A binder to this site on the large ribosomal subunit protein uL24 of Methylorubrum extorquens must solve a problem of mixed chemistry. The surface consists mostly of loops, where a few nonpolar side chains lie among arginine, lysine, aspartate and exposed backbone. Covering such a surface displaces water from polar groups, which then need new partners.

The target sequence is MAAKIKKGDTVVVLTGRDAGRSGEVIQVMPKEDKAFVRGVNLVKKHQRQTQNQEGGIISKEAAIQLSNIAVADANGKPTRVGFRILDDGRKVRFAKTTGDQIDG

The starting design, a 93-residue minibinder, is DDEYLSEEFRERLQKALAEALLDVQDAMIERGYSEDETYAVMMDWNKIMARTPLAYAADKFIEFLRSFGLDEIADAFEREVEENPENYYDYNQ

Co-folded model of the target and the binder:
Amino acid sequence: MAAKIKKGDTVVVLTGRDAGRSGEVIQVMPKEDKAFVRGVNLVKKHQRQTQNQEGGIISKEAAIQLSNIAVADANGKPTRVGFRILDDGRKVRFAKTTGDQIDG
Amino acid sequence: DDEYLSEEFRERLQKALAEALLDVQDAMIERGYSEDETYAVMMDWNKIMARTPLAYAADKFIEFLRSFGLDEIADAFEREVEENPENYYDYNQ
């Protein structure tokens, strides 16, 4: 369910070649159940030269399955998120590992 | 070498194992393990999985869980595999 992971979250990769790596979510693709995470799942891409950019081979993030990542808790470790309603009515995420609130 | 396995199977297996790791984390926390202990188990598994052909990953995960004394969790995962074998084994033609 894509609602648990949002753009800007710090996440930890759970499995695969990048397991244990952390990064900020750049974009979520909820229909595809995938996300782009800064510095994770880097692939090489041929980029054509343009007026403003030099061409050649660059590294760029490829999409990673949302199931392969989890939100990082305050200790930088992967956690499932829960939800709670604050006294002012806001619905916020919390880390199940530490109990700490994730949303600021 | 896992190149003969379909991308769809690889994605299903990785999803199922990632979810199983979070289930293990939840079960360990409920039993009083520290956050450091749960993380260590998750990272140790990933070191093993990196050396394990995907065709054997589910069997190896069960063996791994039992080696940590997590027999109830291993039993639950075995039931999950028995109920959903297509997520863990490639029964291709």
């Amino acid at each position: 369910m894509a609602a648990k992971i949002k753009k800007g979250d710090t996440v930890v990769v759970l499995t695969g070649r990048d397991a244990g790596r952390s990064g900020e979510v750049i974009q979520v693709m909820p229909k595809e159940d995938k996300a782009f995470v800064r510095g994770v799942n880097l692939v090489k891409k041929h980029q054509r030269q343009t007026q403003n950019q030099e061409g050649g081979i660059i590294s760029k993030e490829a999409a990673i399955q949302l199931s392969n990542i989890a939100v990082a808790d305050a200790n930088g470790k992967p956690t499932r998120v829960g939800f709670r309603i604050l006294d002012d009515g806001r619905k916020v995420r919390f880390a199940k590992t530490t109990g700490d609130q994730i949303d600021g | 070498d896992d190149e003969y396995l379909s991308e769809e199977f690889r994605e299903r297996l990785q999803k199922a194992l990632a979810e199983a790791l979070l289930d293990v984390q939840d079960a360990m926390i409920e039993r009083g393990y520290s956050e450091d202990e749960t993380y260590a188990v998750m990272m140790d598994w990933n070191k093993i999985m990196a050396r394990t052909p995907l065709a054997y990953a589910a069997d190896k995960f069960i063996e791994f869980l039992r080696s940590f004394g997590l027999d109830e969790i291993a039993d639950a995962f075995e039931r999950e595999v028995e109920e959903n074998p297509e997520n863990y084994y490639d029964y291709n033609q």

All structures here are computed, and each effect on binding is a model's assessment of the interface, not a measurement.

Two binder helices meet the target. Helix 1 runs past target Q65, S67, L14 and R80, while helix 2 reaches target A19, G20 and the stretch from D73 to P78. Each candidate carries mutations in the binder and is compared with the running best, initially the starting design.

## Candidate 1: Y39K

Y39K is predicted to be severely damaging. Binder Y39, on helix 2, packs against target K77 and P78, whereas the lysine variant cannot be placed reliably on the target. A likely reason is that a broad ring gives way to a flexible chain whose positive charge would lie near target K77.

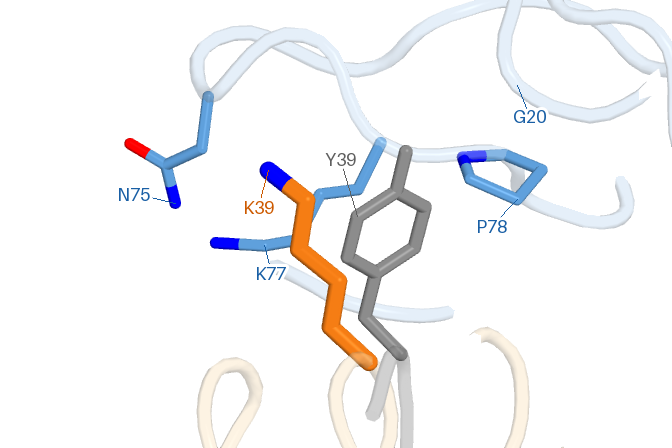
Y39K laid onto the earlier pose near target K77 and P78, with the old side chain gray, the new one orange and target residues blue. Throughout, dashed lines are the polar contacts of just the one model drawn; only those that persist from model to model count as bonds in the text.

## Candidate 2: E11Y/D23N

Predicted affinity falls with E11Y/D23N, both on helix 1. Binder E11 forms a salt bridge with target K34; tyrosine instead hydrogen-bonds to target D33, still packing on Q65 but losing the backbone hydrogen bond there. Binder N23 replaces a salt bridge to target R80 with a hydrogen bond, while binder E19 gains a salt bridge to that arginine. The loss cannot be assigned to either mutation alone.

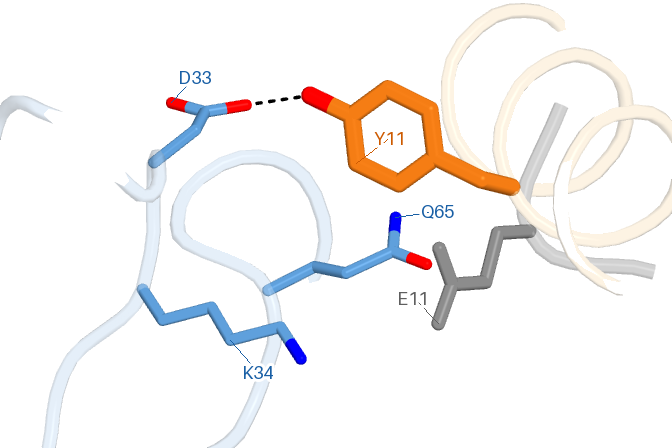
E11Y beside target D33, K34 and Q65.

## Candidate 3: Q14E

Q14E is expected to enhance affinity. Binder Q14, on helix 1, only grazes target T15 and N68, but glutamate makes a hydrogen bond to N68. The two side chains are nearly the same size, so the gain plausibly arises because a carboxylate is a stronger acceptor than an amide. This candidate becomes the running best.

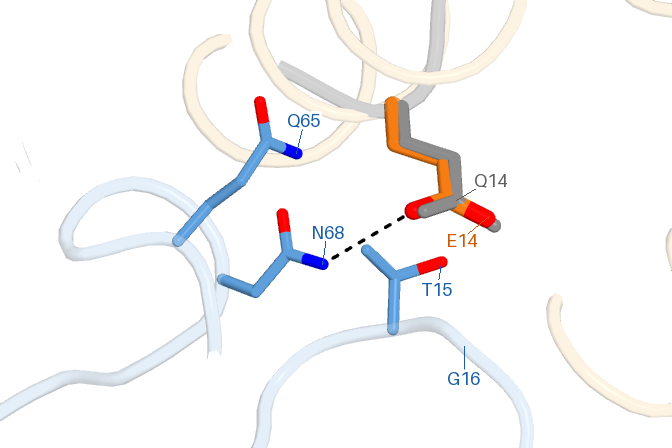
Q14E with target T15, G16, Q65 and N68.

## Candidate 4: A18M/D23N

A18M/D23N is far inferior by the score. Binder A18 packs its methyl group against target L14, and binder D23 pairs with target R80; after mutation, no dependable pose remains. Because D23N was compatible with a pose in candidate 2, suspicion falls on methionine, which may be too long for the space beside target L14.

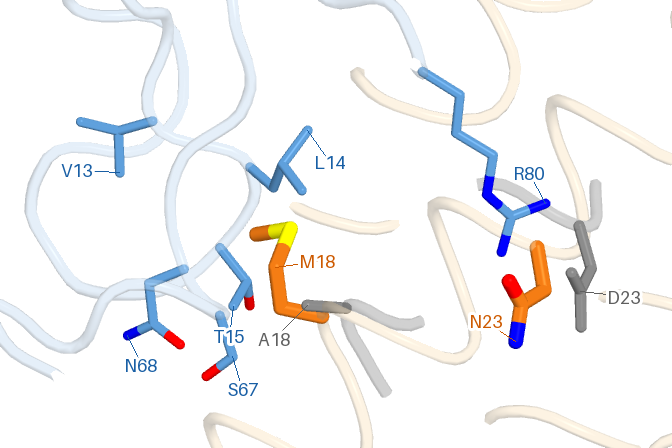
A18M/D23N laid onto the earlier pose, near target L14, T15, N68 and R80.

## Candidate 5: E14Q/E35D

With E14Q/E35D, predicted affinity falls sharply. The model finds no convincing arrangement for the complex. E14Q removes the glutamate that bonds to target N68, but this only restores the starting residue, which implicates E35D in the lost pose. Binder E35, on helix 2, hydrogen-bonds to target N75 and T97 while lying near the like charge of target D73. Aspartate may keep that repulsion yet be too short to make the compensating bonds.

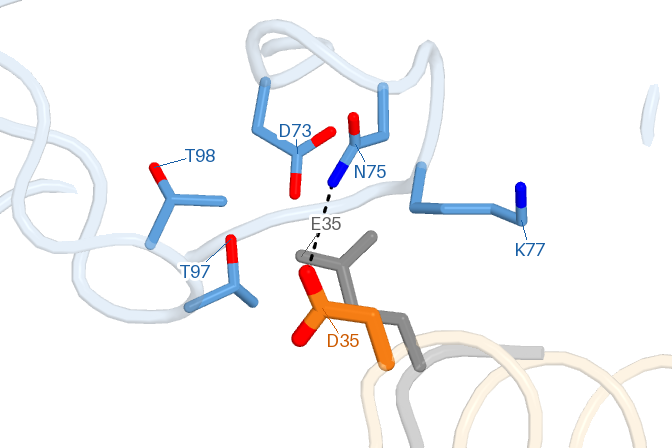
E35D among target D73, N75, K77 and T97.

## Candidate 6: E11F/L21I

E11F/L21I is predicted to be tolerated, with essentially no change. Binder F11 gives up the salt bridge to target K34, packs on target D33 and Q65, and retains the backbone hydrogen bond to Q65. Binder position 21, also on helix 1, hardly reaches the target as either leucine or isoleucine. The K34 salt bridge thus appears replaceable, but the running best stays as it is.

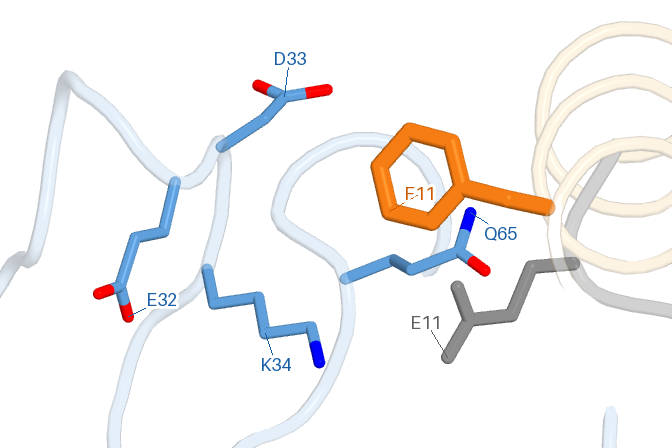
E11F near target D33, K34 and Q65.

## Candidate 7: E11Q/E35L

E11Q/E35L is predicted to strengthen binding. Binder Q11 keeps only the packing on target Q65. Binder L35 trades the glutamate's hydrogen bonds for packing on target T97 and T98, and removes the negative charge near target D73. Meanwhile binder Y39 loses contact with target P78 and gains hydrogen bonds to D73 and N75, and binder D36 loses its salt bridge to target K77.

Relief of repulsion, together with new partners for the tyrosine, is a reasonable explanation, although Q11 may contribute. Both mutations are carried forward.

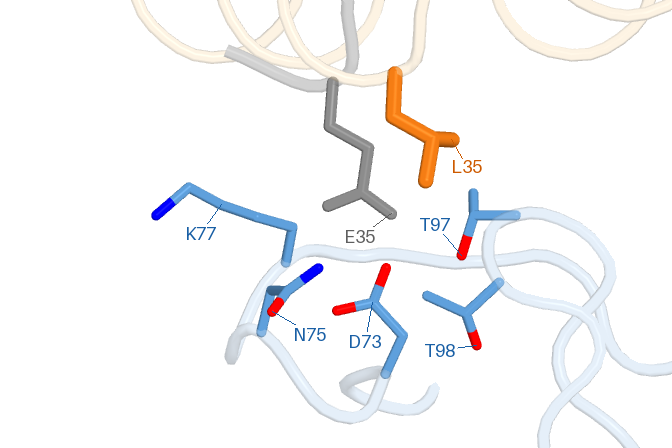
E35L with target D73, N75, T97 and T98.

## Candidate 8: D2E/E63A

D2E/E63A leaves predicted affinity about the same. Binder position 2 lies in a loop and position 63 on helix 3, and neither has a lasting contact with the target before or after mutation. A neutral result is consistent with these locations, and neither change is kept.

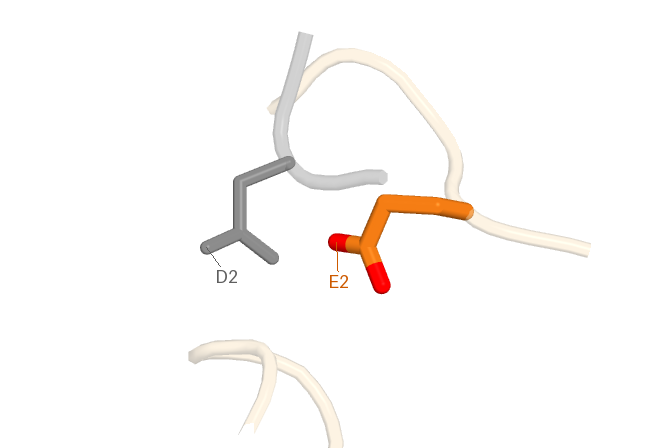
D2E, with the old binder laid onto the new pose and no target residue close enough to draw.

## Candidate 9: A18G

A18G is expected to reduce affinity. Without its methyl group, binder residue 18 merely brushes target L14, T15 and S67, and new packing of binder L22 on target A70 does not make up the difference. Glycine probably costs both a snug nonpolar contact and some stability in helix 1, since its backbone is unusually flexible.

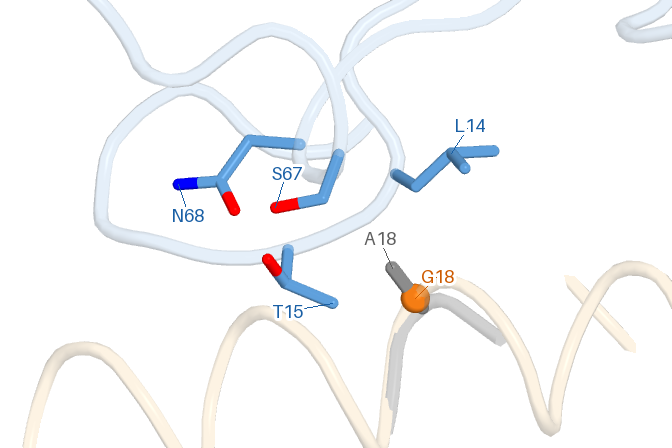
A18G facing target L14, T15, S67 and N68.

## Candidate 10: E14N/K15Y

E14N/K15Y is inferior by the score. Binder E14 packs on target T15 and hydrogen-bonds to N68, whereas the shorter asparagine makes both its packing and its hydrogen bond with T15. Binder Y15 packs on target S67, as the lysine does. Losing the N68 bond is the more evident explanation, though an effect of tyrosine cannot be excluded.

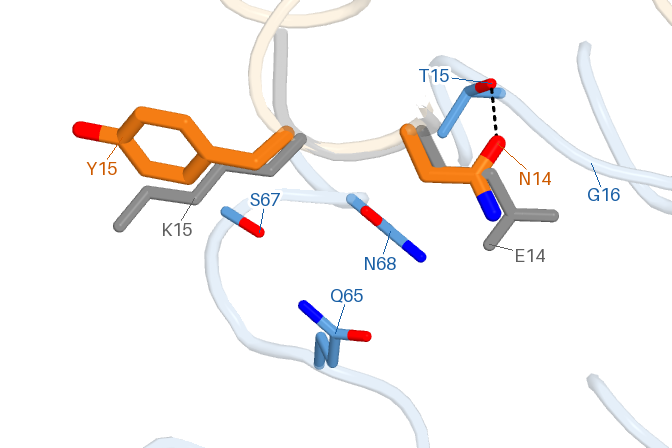
E14N/K15Y alongside target T15, S67 and N68.

## Candidate 11: E14A/L22F

E14A/L22F is predicted to weaken binding greatly. Binder A14 cannot make the glutamate's hydrogen bond and scarcely reaches target N68. Binder L22 on helix 1 packs on target L14 and R80, and phenylalanine extends this contact to target A70, P78 and T79. However, binder A18 no longer packs on target L14. The larger ring may disturb the fit of the helix, although the two mutations are not separated. Touching more residues need not improve a design.

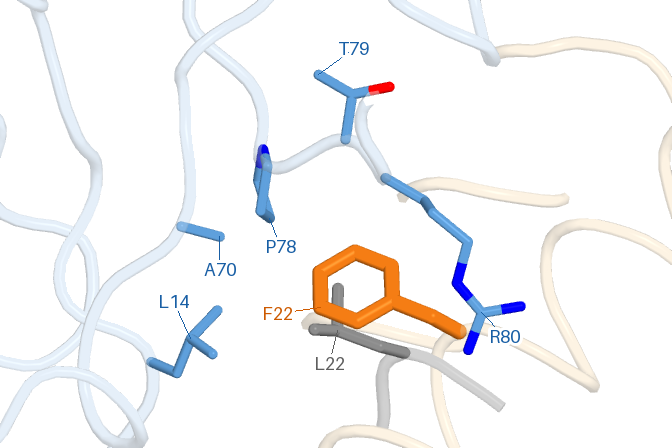
L22F among target L14, A70, P78, T79 and R80.

## Candidate 12: A18L/Q25N

Predicted affinity drops steeply with A18L/Q25N. The pose becomes too uncertain to interpret, so only the old contacts offer clues. Leucine may crowd target L14 where alanine fits. Binder Q25, on helix 1, hydrogen-bonds to the backbone of target P78 and packs on T97, and asparagine, one methylene shorter, may fall short of both. Either change could be responsible.

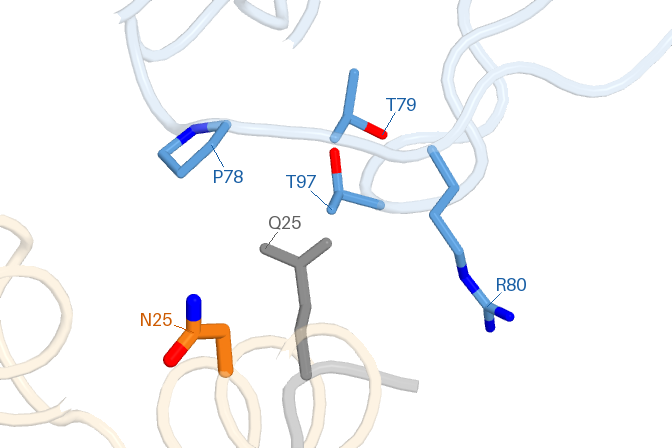
Q25N near target P78, R80 and T97.

## Candidate 13: K15Y/Y39G

K15Y/Y39G is predicted to be highly damaging. No trustworthy pose emerges. Binder K15 rests on target S67, a contact that tyrosine preserved in candidate 10. Y39G is therefore the likelier cause, since it deletes the side chain that hydrogen-bonds to target D73 and N75 and packs against K77.

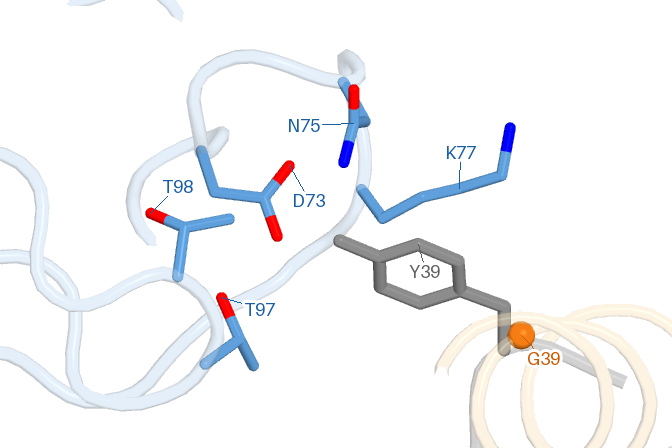
Y39G laid onto the earlier pose, near target D73, N75 and K77.

## Candidate 14: L22Y/N46Y

L22Y/N46Y is expected to reduce affinity greatly. Binder L22 sits against target L14 and R80, and binder N46, on helix 2, against target A19. With tyrosine at both positions, the model cannot settle on a binding mode. Bulky rings may overfill these spaces, but their separate effects are unknown.

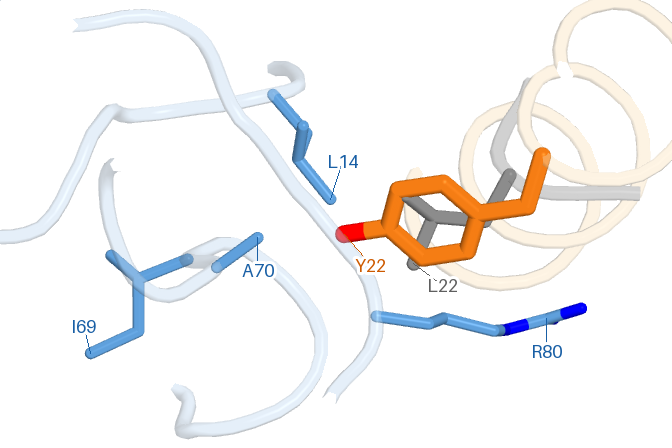
L22Y laid onto the earlier pose, near target L14, A70 and R80.

## Candidate 15: A18I

A18I is much inferior by the score. Isoleucine packs on target T15 and N68 as well as L14, but binder E14 loses its hydrogen bond to N68 and binder L22 loses its packing on target L14. The branched side chain appears to act as a wedge that displaces neighboring contacts. Since glycine is also inferior, this position seems to select closely for the size of alanine.

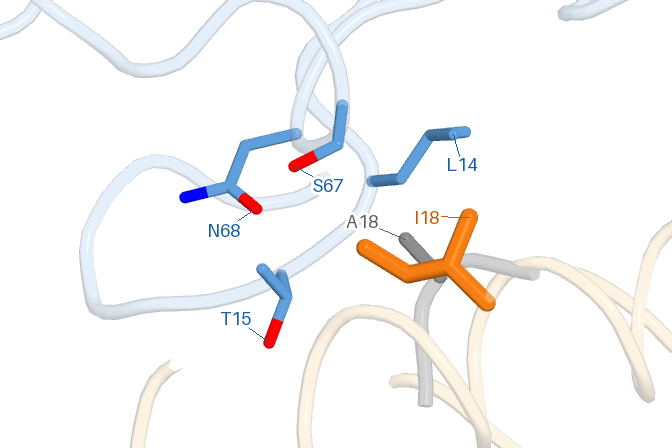
A18I against target L14, T15 and N68.

## Candidate 16: L22M/Y39N

L22M/Y39N is predicted to weaken binding severely. The complex has no reliable pose. Methionine replaces the branched leucine on target L14 and R80 with a more flexible chain. Asparagine can form hydrogen bonds, but probably lacks the reach of binder Y39 toward target D73 and N75, and it has no ring to lay against K77. The earlier results at position 39 point to Y39N without clearing L22M.

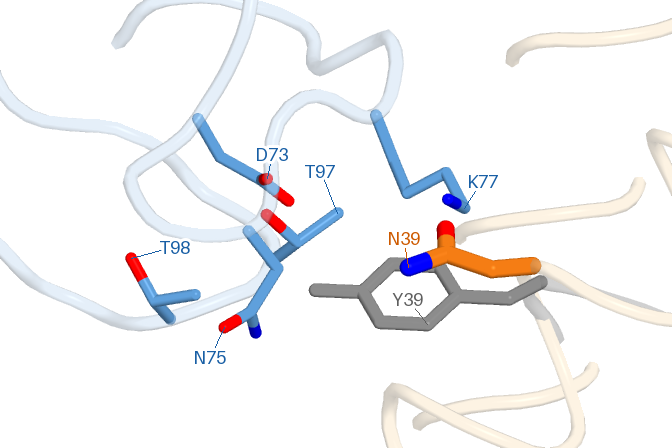
Y39N laid onto the earlier pose, near target D73, N75 and K77.

## Candidate 17: A40S/N46L

Predicted affinity rises with A40S/N46L, both on helix 2. Binder N46 packs only on target A19, whereas leucine also covers target L14 and G20. Binder Y39 adds packing on target D73 and T97, while binder L35 loses contact with T98. Position 40 stays clear of the target as either residue.

A moderately sized nonpolar side chain suits the patch around target L14, making N46L the likelier source of the gain, though it is not tested alone. The pair enters the running best.

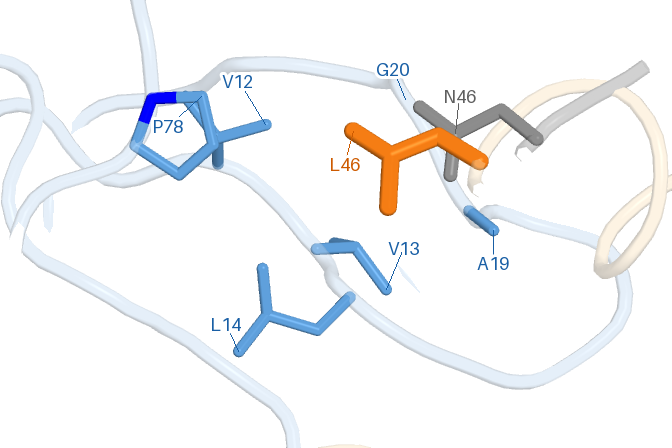
N46L beside target L14, A19 and G20.

## Candidate 18: Y39L

Y39L is expected to cause a large loss of affinity. Binder Y39 hydrogen-bonds to target D73 and N75 and packs on both, as well as on K77 and T97. Leucine retains only the K77 contact. Nonpolar bulk alone thus seems insufficient, and the position probably needs both the long, flat ring and its hydroxyl.

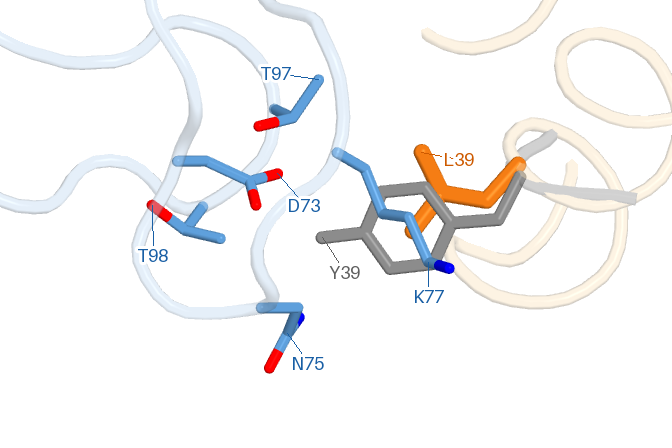
Y39L with target D73, N75, K77 and T97.

## Candidate 19: D23N/T38I

D23N/T38I is predicted to be advantageous. Binder N23 hydrogen-bonds to target R80 in place of the aspartate's salt bridge, and binder E19 exchanges its backbone hydrogen bond to R80 for a salt bridge. The arginine may already have enough acidic partners in binder E19 and D26. Position 38, on helix 2, makes no persistent target contact before or after, so any effect of isoleucine is presumably indirect.

D23N also appeared in the inferior candidate 2, with the same new salt bridge, so the contacts do not fully explain this gain. Both mutations are kept.

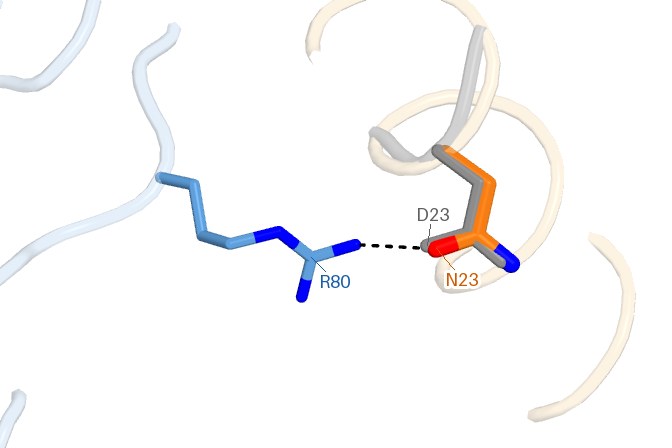
D23N next to target R80.

## The final design

Candidate 19 is the best design overall. It differs from the start by E11Q/Q14E/D23N/E35L/T38I/A40S/N46L, is far superior to it by the score, and has a confidently predicted interface.

Its sequence is DDEYLSEEFRQRLEKALAEALLNVQDAMIERGYSLDEIYSVMMDWLKIMARTPLAYAADKFIEFLRSFGLDEIADAFEREVEENPENYYDYNQ

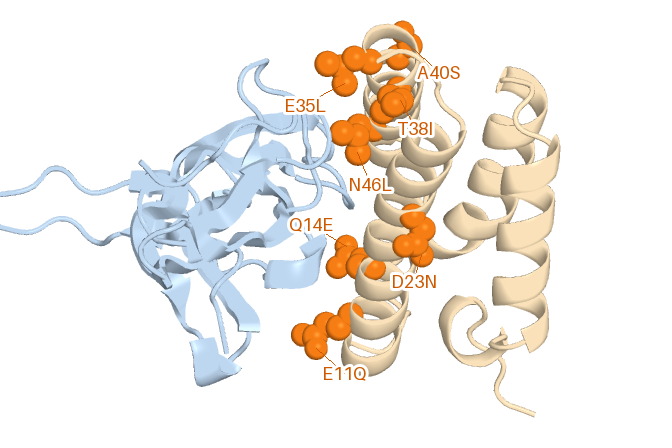
The final complex, with the target pale blue, the binder pale orange and side chains that differ from the start as orange spheres.

## What the target asks of a binder

The predictions favor closely fitted nonpolar side chains around target L14: alanine at binder position 18 and leucines at 22 and 46. On helix 2 they favor tyrosine at 39, bonded to target D73 and N75, and a neutral leucine at 35 against target T97. Binder M42 and M43 cover target P78, although neither is varied here.

Along helix 1, the favored polar contacts are a glutamate at 14 for target N68, a glutamine at 25 for the backbone around target P78, and E19, N23 and D26 around target R80. Position 11 is more permissive, and its salt bridge to target K34 appears dispensable.

The predictions argue against shrinking or enlarging binder A18, replacing binder Y39, and placing an acid at 35 near target D73. With less certainty, because these mutations come in pairs, they also disfavor shorter side chains at 14 and 25 and aromatic rings at 22 and 46.